# Nanobody design against a DUF3568 family protein

The target was a DUF3568 family protein from Planctomycetota.

Target sequence: MKTRIIWAALLSTVALAPLGCKTTIVDPVSQSRATYRMGKLTAEEPREIDAVYTASEQAMSELGLKVVQRTKDALQAELVARDAQDKKVSVKLLSITKDTTRVTIDISPVEKAQRIHSAIRDNLGL

Starting nanobody, numbered sequentially rather than by an antibody scheme: QVQLVESGGGLVQAGGSLRLSCAASGFLDGAISFGWYRQAPGKEREFVAAILVGDGSTYYADSVKGRFTISRDNAKNTVYLQMNSLKPEDTAVYYCAVFRLSLSSPSDWDEYWGQGTQVTVSS

A model of the two together, with the target as the first chain:
Amino acid sequence: MKTRIIWAALLSTVALAPLGCKTTIVDPVSQSRATYRMGKLTAEEPREIDAVYTASEQAMSELGLKVVQRTKDALQAELVARDAQDKKVSVKLLSITKDTTRVTIDISPVEKAQRIHSAIRDNLGL
Amino acid sequence: QVQLVESGGGLVQAGGSLRLSCAASGFLDGAISFGWYRQAPGKEREFVAAILVGDGSTYYADSVKGRFTISRDNAKNTVYLQMNSLKPEDTAVYYCAVFRLSLSSPSDWDEYWGQGTQVTVSS
């Protein structure tokens, strides 16, 4: 029997940004931060872009998202997918350092973005 | 609002060298990375080299590795591409790009591109 993901106390530091409202989500185990603003979830992952790209493609497949467009180089990547209702979902990646990649997940509502983000992190072993 | 101006392109014999410069001006706070891309006639733009602001790491396309070197002068916001052992297949318009955090939309980043500089390598 395996325990599924238990959302232990999620410490959210809610900060009202000067330019608009956002939701800050801090994972207390990894100290990873995610924000959700204007339909987009962003987070920085401690992995190089090739690894995050592979994890993202796998996450989208696991969640039943059909990837229809792929671009990738050493600085940036994008995966565009369609869900079962033919709605567009995108995951964009940007290299920040050799070992850090910024992830932007463009989907509403925030719960859907969080599902994709969690699957990506699971696939990265985070 | 970032402006990029490439210079240093020109005609060179195979085996020769050129040094490209990319002068960046405007608001560069939050710059993440600088890159060189190139586009030959009838082909898609392709990645050549990059340098990350955060840790200075560099990346190169396999086709230029060992021959090209990217560097940055932080004080002048200028990025260079030293191109040695040039081949006719390096003939292309070379573009500089900068990726910068968007202050008005922190979920995104902005991309700024220069006008390009022609490099022609004759055999």

All structures and outcomes here came from computational prediction, and none from an assay.

## Trial 1: Asp55 to Ala, Tyr59 to Trp, Trp109 to Glu

With Asp55 to Ala, Tyr59 to Trp and Trp109 to Glu, the nanobody ranked far below the starting design, which remained the reference (the best design so far). The variant had no reliable pose.

In the reference, Trp109 of CDR3 lay across the target strand at Lys92, Leu93 and Leu94. In CDR2, Asp55 touched target Thr97 and hydrogen-bonded to the Lys98 backbone, while Tyr59 rested on target Ala74. Trading a broad indole for a carboxylate plausibly cost nonpolar contact, but either CDR2 mutation could also have contributed.

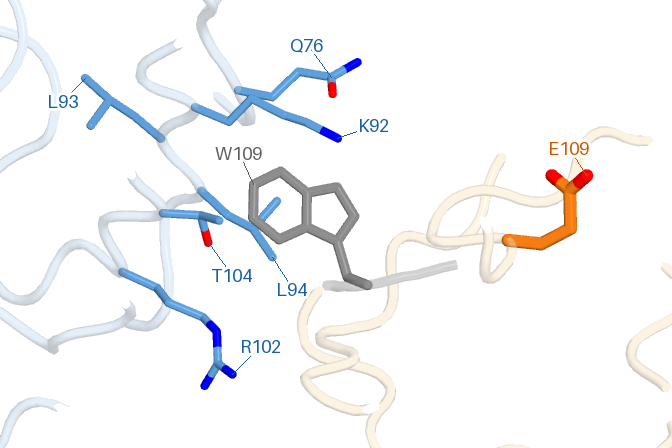
Trp109 to Glu near target Lys92, Leu93 and Leu94, with the variant laid onto the earlier pose, the old side chain gray, the new one orange and target residues blue. The close-ups each come from a single predicted structure, whose polar contacts are dashed; a bond that most other predictions lack is treated as absent in the text.

## Trial 2: Ala50 to Val, Asp55 to Ser

Ala50 to Val with Asp55 to Ser was computed to be strongly unfavorable. No dependable pose emerged. Ala50 of CDR2 had sat against target Leu75, where a branched valine may not have fitted, and serine may have been too short for Asp55's bond to the target backbone.

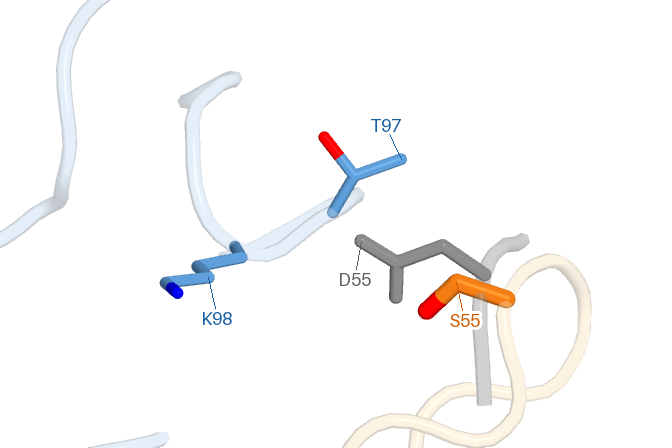
Asp55 to Ser beside target Thr97 and Lys98, with the variant laid onto the earlier pose.

## Trial 3: Ser104 to Tyr, Asp108 to Glu

After Ser104 to Tyr and Asp108 to Glu, both in CDR3, predicted affinity decreased sharply. The complex could not be modelled with confidence. Ser104 had made no stable contact with the target, whereas Asp108 had formed a salt bridge with target Lys40. Glutamate preserved that charge, so the bulky tyrosine was the likelier, though unproven, cause.

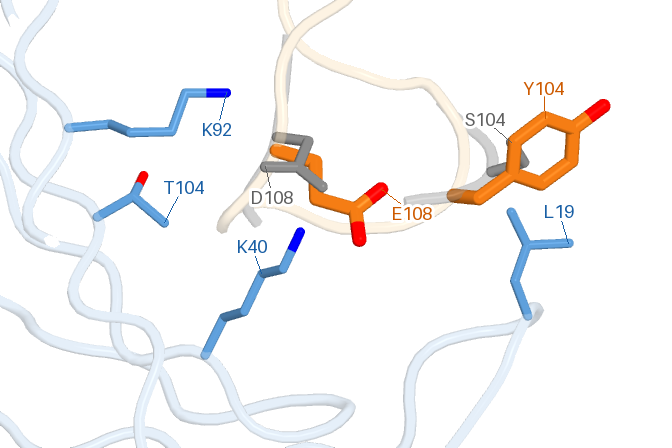
Asp108 to Glu and Ser104 to Tyr near target Lys40, Lys92 and Thr104, with the variant laid onto the earlier pose.

## Trial 4: Leu52 to Phe, Ser107 to Ala

The variant carrying Leu52 to Phe and Ser107 to Ala outperformed the reference in silico and replaced it.

Leu52 of CDR2 had touched target Ser95 and Thr97. The phenyl ring kept those contacts and extended to Leu75, Ile96 and Lys98. Ala107 of CDR3, like the serine, leaned on target Lys40 and hydrogen-bonded through its backbone to target Thr104, so the hydroxyl appeared dispensable.

Elsewhere, the nanobody's Ser57 took over from Asp55 in bonding to the target's Lys98 backbone, and its Trp109 and Glu111 gained hydrogen bonds to target Gln76. The ring's wider coverage was a likely source of the gain, though neither mutation was tried alone.

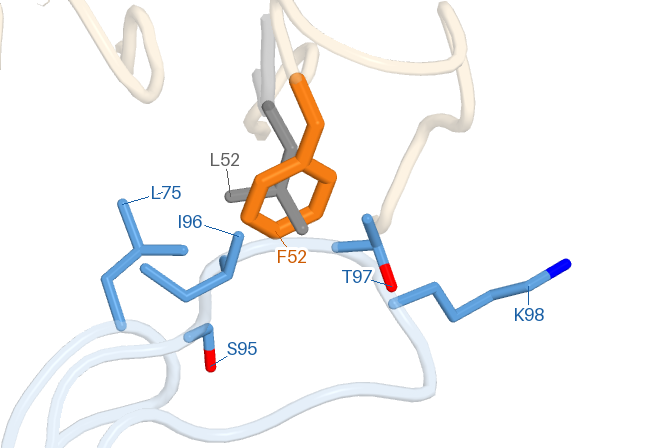
Leu52 to Phe among target Leu75, Ser95, Ile96, Thr97 and Lys98.

## Trial 5: Ser33 to Asp, Phe52 to Trp

Combining Ser33 to Asp with Phe52 to Trp ranked much lower than the reference. The nanobody adopted a different pose. Ser33 of CDR1 had only grazed target Leu75, but Asp33 formed a salt bridge with target Arg37, and Trp52 lay against target Arg37 and Lys40. An oversized ring or a charge beside Leu75 may have disfavored the original arrangement.

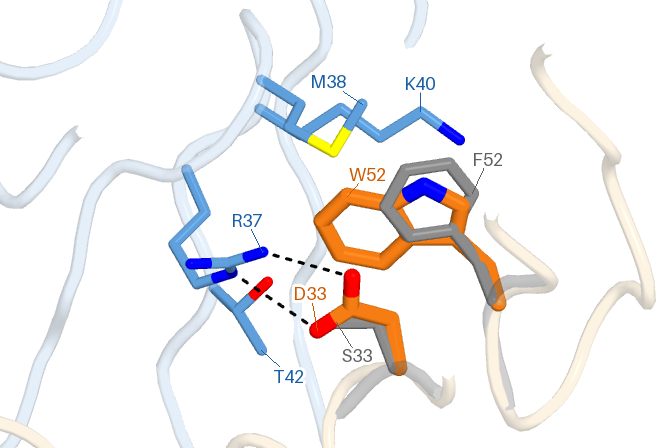
Phe52 to Trp and Ser33 to Asp near target Arg37, Met38, Lys40 and Thr42, with the old binder laid onto the new pose.

## Trial 6: Tyr59 to Asn, Asp108 to Glu, Glu111 to Ala

Tyr59 to Asn, Asp108 to Glu and Glu111 to Ala together increased predicted affinity, and all were carried forward.

Asp108 had by then been bridging target Lys40 and Lys92. The longer Glu108 kept both salt bridges and added packing against Lys40, despite lying near the like-charged target Asp106. Asn59 gave up the tyrosine's steady contact with target Ala74, and Ala111 lost the hydrogen bond to target Gln76, so neither interaction seemed essential. Better reach toward the lysines could explain the gain, but no mutation was isolated.

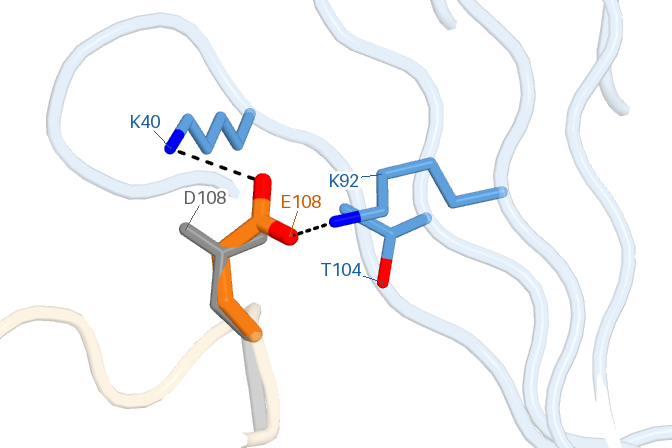
Asp108 to Glu beside target Lys40, Lys92 and Thr104.

## Trial 7: Ile32 to Val

Ile32 to Val, in CDR1, was computed to be favorable and gave the new reference. Isoleucine had touched target Leu94 and Ile96, while valine, one carbon smaller, touched only Ile96. The gain belonged to this mutation alone, yet the contacts did not explain it. Relief of crowding was one possibility.

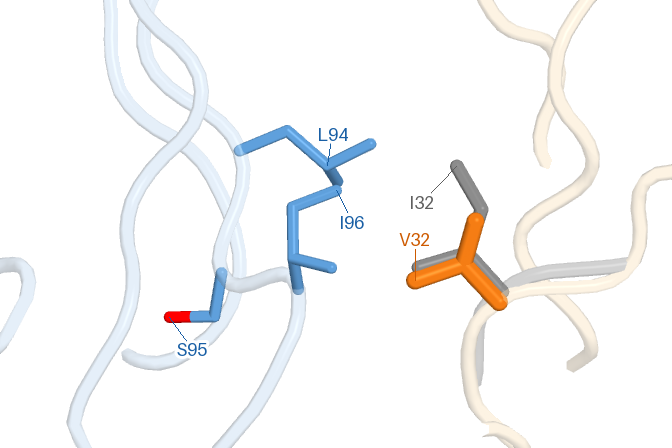
Ile32 to Val beside target Leu94, Ser95 and Ile96.

## Trial 8: Asp55 to Ser, Ser57 to Ala, Glu108 to Lys

With Asp55 to Ser, Ser57 to Ala and Glu108 to Lys, the design underperformed the reference in silico by a wide margin.

Lys108 lost the salt bridges to target Lys40 and Lys92 and was probably repelled by them. Ser55 no longer held target Thr97, and Ala57 had no hydroxyl to offer the target's Lys98 backbone. New contacts from the nanobody's Thr58 backbone to target Lys98, and from its Leu101 to target Ile96, did not compensate.

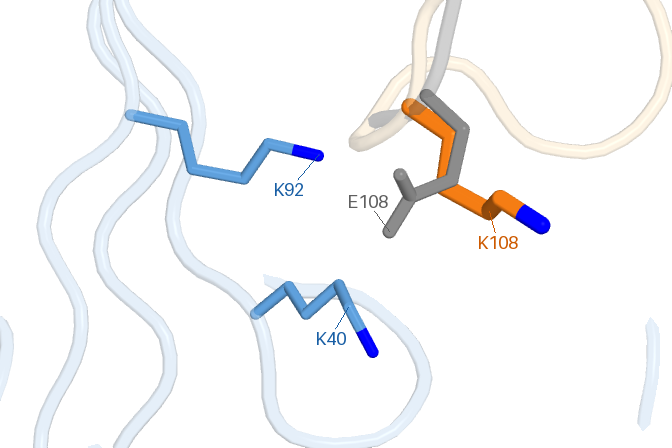
Glu108 to Lys beside target Lys40 and Lys92.

## Trial 9: Phe52 to Ile, Ser57 to Asp

Predicted affinity decreased greatly with Phe52 to Ile and Ser57 to Asp. Isoleucine only brushed the target surface that the ring had covered, and Asp57 touched target Lys98 without the serine's backbone hydrogen bond. The nanobody's framework residues Tyr37 and Phe47 also lost contact with target Leu75, suggesting looser packing around that leucine.

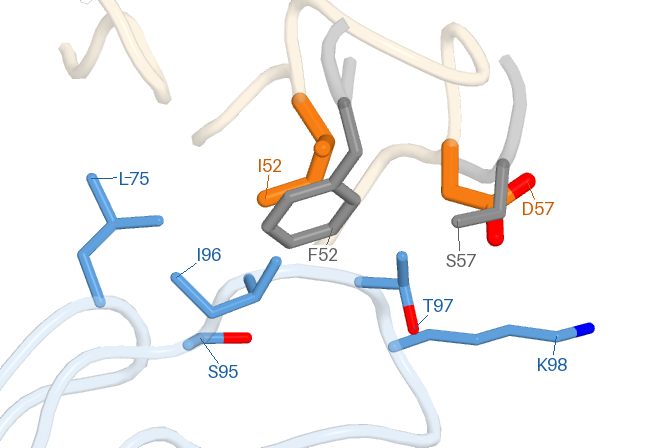
Phe52 to Ile and Ser57 to Asp near target Leu75 and Ser95 through Lys98.

## Trial 10: Asn59 to Tyr, Asp110 to Tyr

Asn59 to Tyr paired with Asp110 to Tyr ranked lower than the reference. Tyr59 regained its contact with target Ala74, while position 110 in CDR3 made no lasting target contact with either side chain. The nanobody's Ser57 lost its bond to target Lys98, and CDR3 rearranged its contacts, with Ala107 leaving target Lys40. The cost may therefore have been indirect.

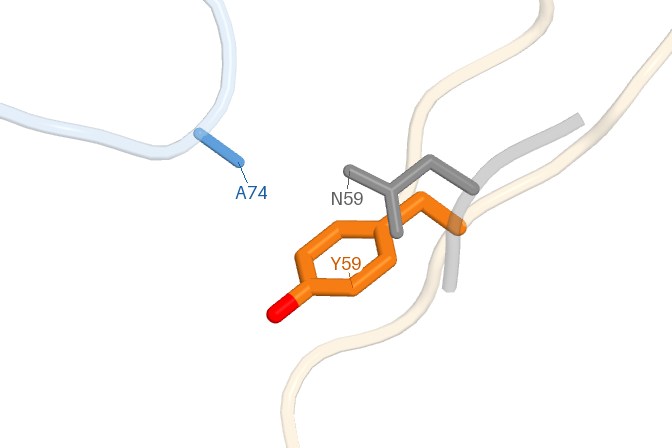
Asn59 to Tyr beside target Ala74.

## Trial 11: Asp55 to Tyr, Ser57 to Thr, Pro106 to Leu

The set of Asp55 to Tyr, Ser57 to Thr and Pro106 to Leu was computed to be highly unfavorable.

Leu106 kept the proline's backbone hydrogen bond to target Arg102 and added contact with Thr42, although it may have made CDR3 less rigid. Tyr55 lost target Thr97, and Thr57 met target Lys98 without bonding to its backbone. The nanobody's Tyr37 also left target Leu75, and its Trp109 lost the bond to target Gln76.

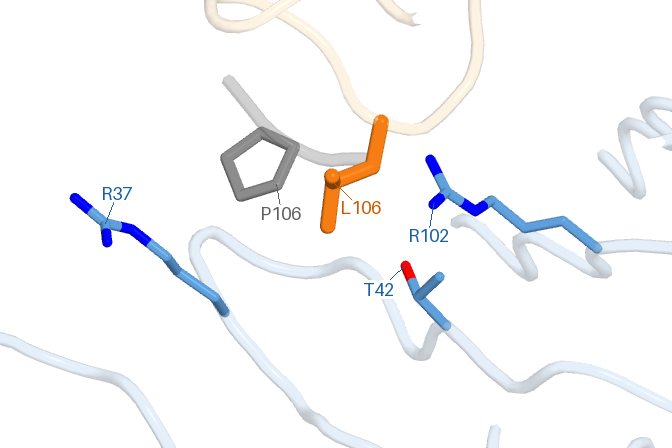
Pro106 to Leu near target Arg37, Thr42 and Arg102.

## Trial 12: Val32 to Ile, Ser57 to Arg, Asn59 to Glu

Val32 to Ile, Ser57 to Arg and Asn59 to Glu left the design ranked far lower.

Ile32 touched target Ile96 as valine had, and Glu59 reached target Ala74. Arg57 lay along target Lys98 and hydrogen-bonded to the backbone of Thr97 instead. Meanwhile the nanobody's Phe52 lost both of those target residues and its Asp55 lost Thr97, so the long arginine may have displaced its neighbors. Undoing the mutation from trial 7 may have added to the loss.

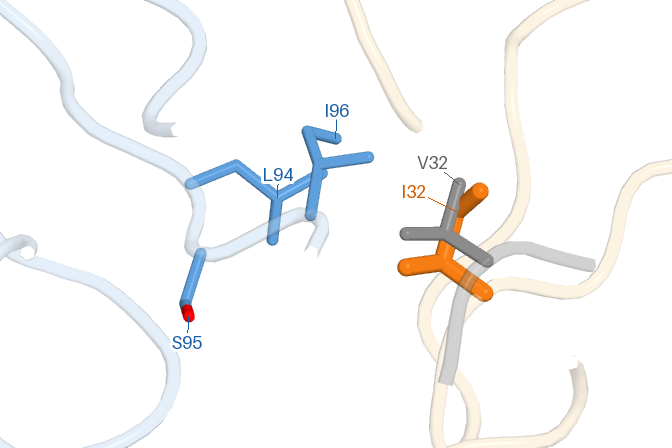
Val32 to Ile beside target Leu94, Ser95 and Ile96.

## Trial 13: Ala50 to Val, Phe52 to Leu, Pro106 to Phe

A variant with Ala50 to Val, Phe52 to Leu and Pro106 to Phe heavily underperformed in silico. Its pose was too uncertain to interpret. Leu52 removed the ring that had spanned target Leu75 and Ser95 through Lys98, and Phe106 put bulk where proline had made a backbone bond to target Arg102. Val50 had also accompanied the loss of a pose in trial 2, hinting at little room beside target Leu75.

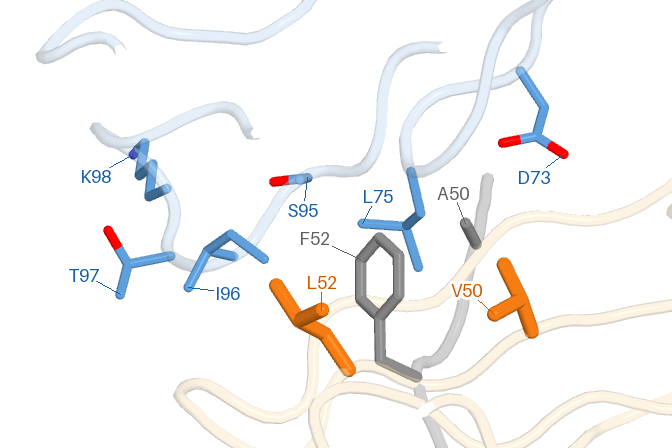
Phe52 to Leu and Ala50 to Val near target Asp73, Leu75 and Ser95 through Lys98.

## Trial 14: Asp55 to Ser, Phe99 to Ile, Glu108 to Gln

Under Asp55 to Ser, Phe99 to Ile and Glu108 to Gln, predicted affinity decreased. Ser55 kept its contact with target Thr97 this time. Ile99 in CDR3 still met target Leu75 and Leu94 but fell short of Gln76. Neutral Gln108, though similar in size to glutamate, held neither target Lys40 nor Lys92, suggesting that the charge mattered.

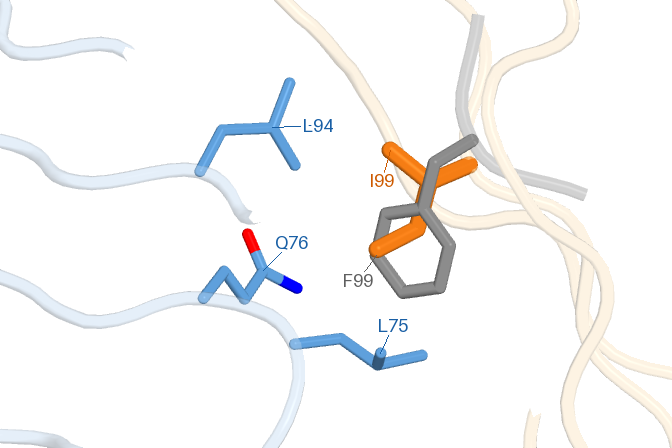
Phe99 to Ile among target Leu75, Gln76 and Leu94.

## Trial 15: Gly54 to Ala

Gly54 to Ala ranked about level with the reference and was not kept. The glycine in CDR2 had made no steady contact, and the added methyl only skimmed target Thr97, apparently too lightly to matter.

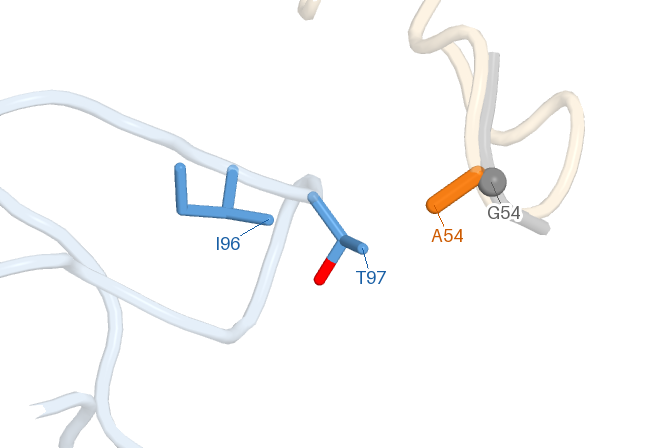
Gly54 to Ala near target Ile96 and Thr97.

## Trial 16: Phe52 to Asn

On its own, Phe52 to Asn was computed to be very unfavorable. The small polar amide made only faint contact with target Leu75 and Ser95 through Lys98. The nanobody's Tyr37 lost target Leu75, and the bond to the target's Lys98 backbone passed from Ser57 back to Asp55. This isolated the importance of position 52, where the ring probably both filled the surface and positioned its neighbors.

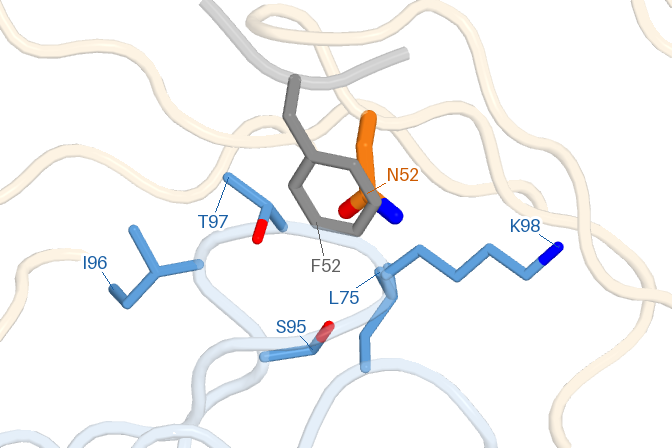
Phe52 to Asn among target Leu75, Ser95, Ile96, Thr97 and Lys98.

## Trial 17: Ser33 to Arg, Leu101 to Ala

Ser33 to Arg together with Leu101 to Ala ranked far below the reference. No credible pose was found. Arginine put a long, charged chain where serine had just reached target Leu75, and alanine shortened a CDR3 side chain that had rested against target Arg102. Either could have been responsible, although trial 5 had also fared badly with a charge at position 33.

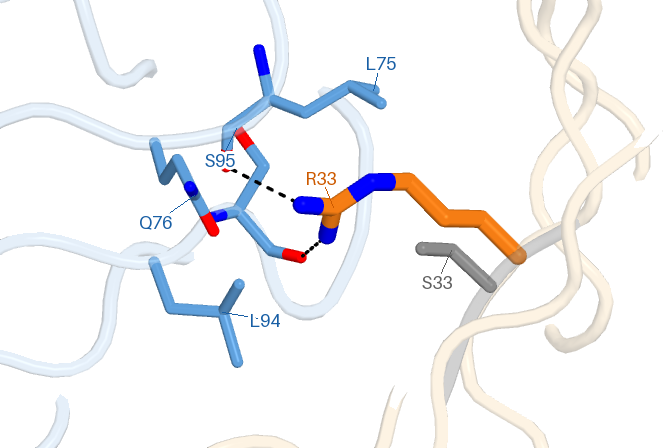
Ser33 to Arg near target Leu75, Gln76, Leu94 and Ser95.

## Trial 18: Asp55 to Tyr

Asp55 to Tyr alone caused a large decrease in predicted affinity. Tyrosine lost the aspartate's contact with target Thr97, and the nanobody's Ser57 lost its hydrogen bond to the target's Lys98 backbone. Aspartate may have helped shape this CDR2 turn. The same mutation could account for much of the loss in trial 11.

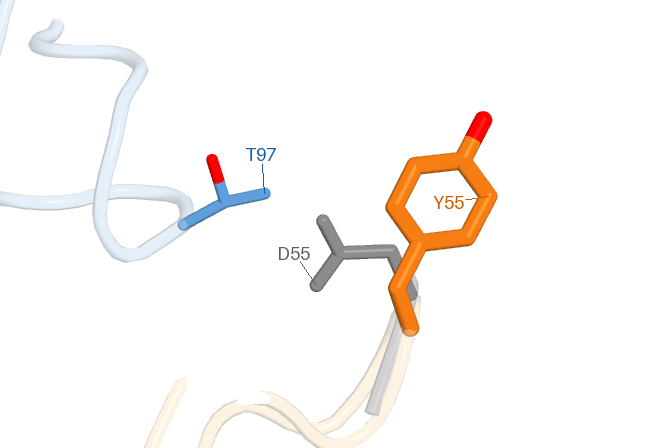
Asp55 to Tyr beside target Thr97.

## The final design

The best design was the reference from trial 7. It carried Ile32 to Val, Leu52 to Phe, Tyr59 to Asn, Ser107 to Ala, Asp108 to Glu and Glu111 to Ala, ranked far higher than the start, and had a confidently predicted interface.

Final sequence: QVQLVESGGGLVQAGGSLRLSCAASGFLDGAVSFGWYRQAPGKEREFVAAIFVGDGSTNYADSVKGRFTISRDNAKNTVYLQMNSLKPEDTAVYYCAVFRLSLSSPAEWDAYWGQGTQVTVSS

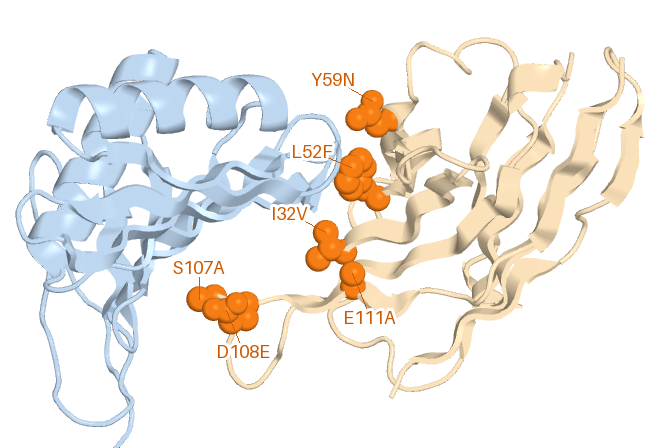
The whole final complex, with the target pale blue, the binder pale orange and side chains that differ from the start as orange spheres.

## What the predictions favored for this target

The modelled interface centered on target Leu75 and the stretch from Lys92 to Lys98. The predictions favored phenylalanine at nanobody position 52 to span them, and valine over isoleucine at 32, against target Ile96. The nanobody's Tyr37, Phe47, Ala50 and Phe99 surrounded target Leu75, with Tyr37 also hydrogen-bonding to target Asp73, while its Trp109 covered target Lys92 through Leu94. Of these, Tyr37 and Phe47 were never varied, and the others only in combination.

At the edges, the predictions favored an acidic residue at nanobody position 108 for target Lys40 and Lys92, and the small, polar Asp55 and Ser57 for target Thr97 and Lys98. The nanobody's Pro106 and Ala107 supplied backbone hydrogen bonds to target Arg102 and Thr104.

The clearest things to avoid were asparagine at nanobody position 52 and tyrosine at 55. Combined mutations also argued against aliphatic residues or tryptophan at 52, a charge at 33, valine at 50, replacing Ser57, bulkier residues at 104 or 106, and losing the negative charge at 108.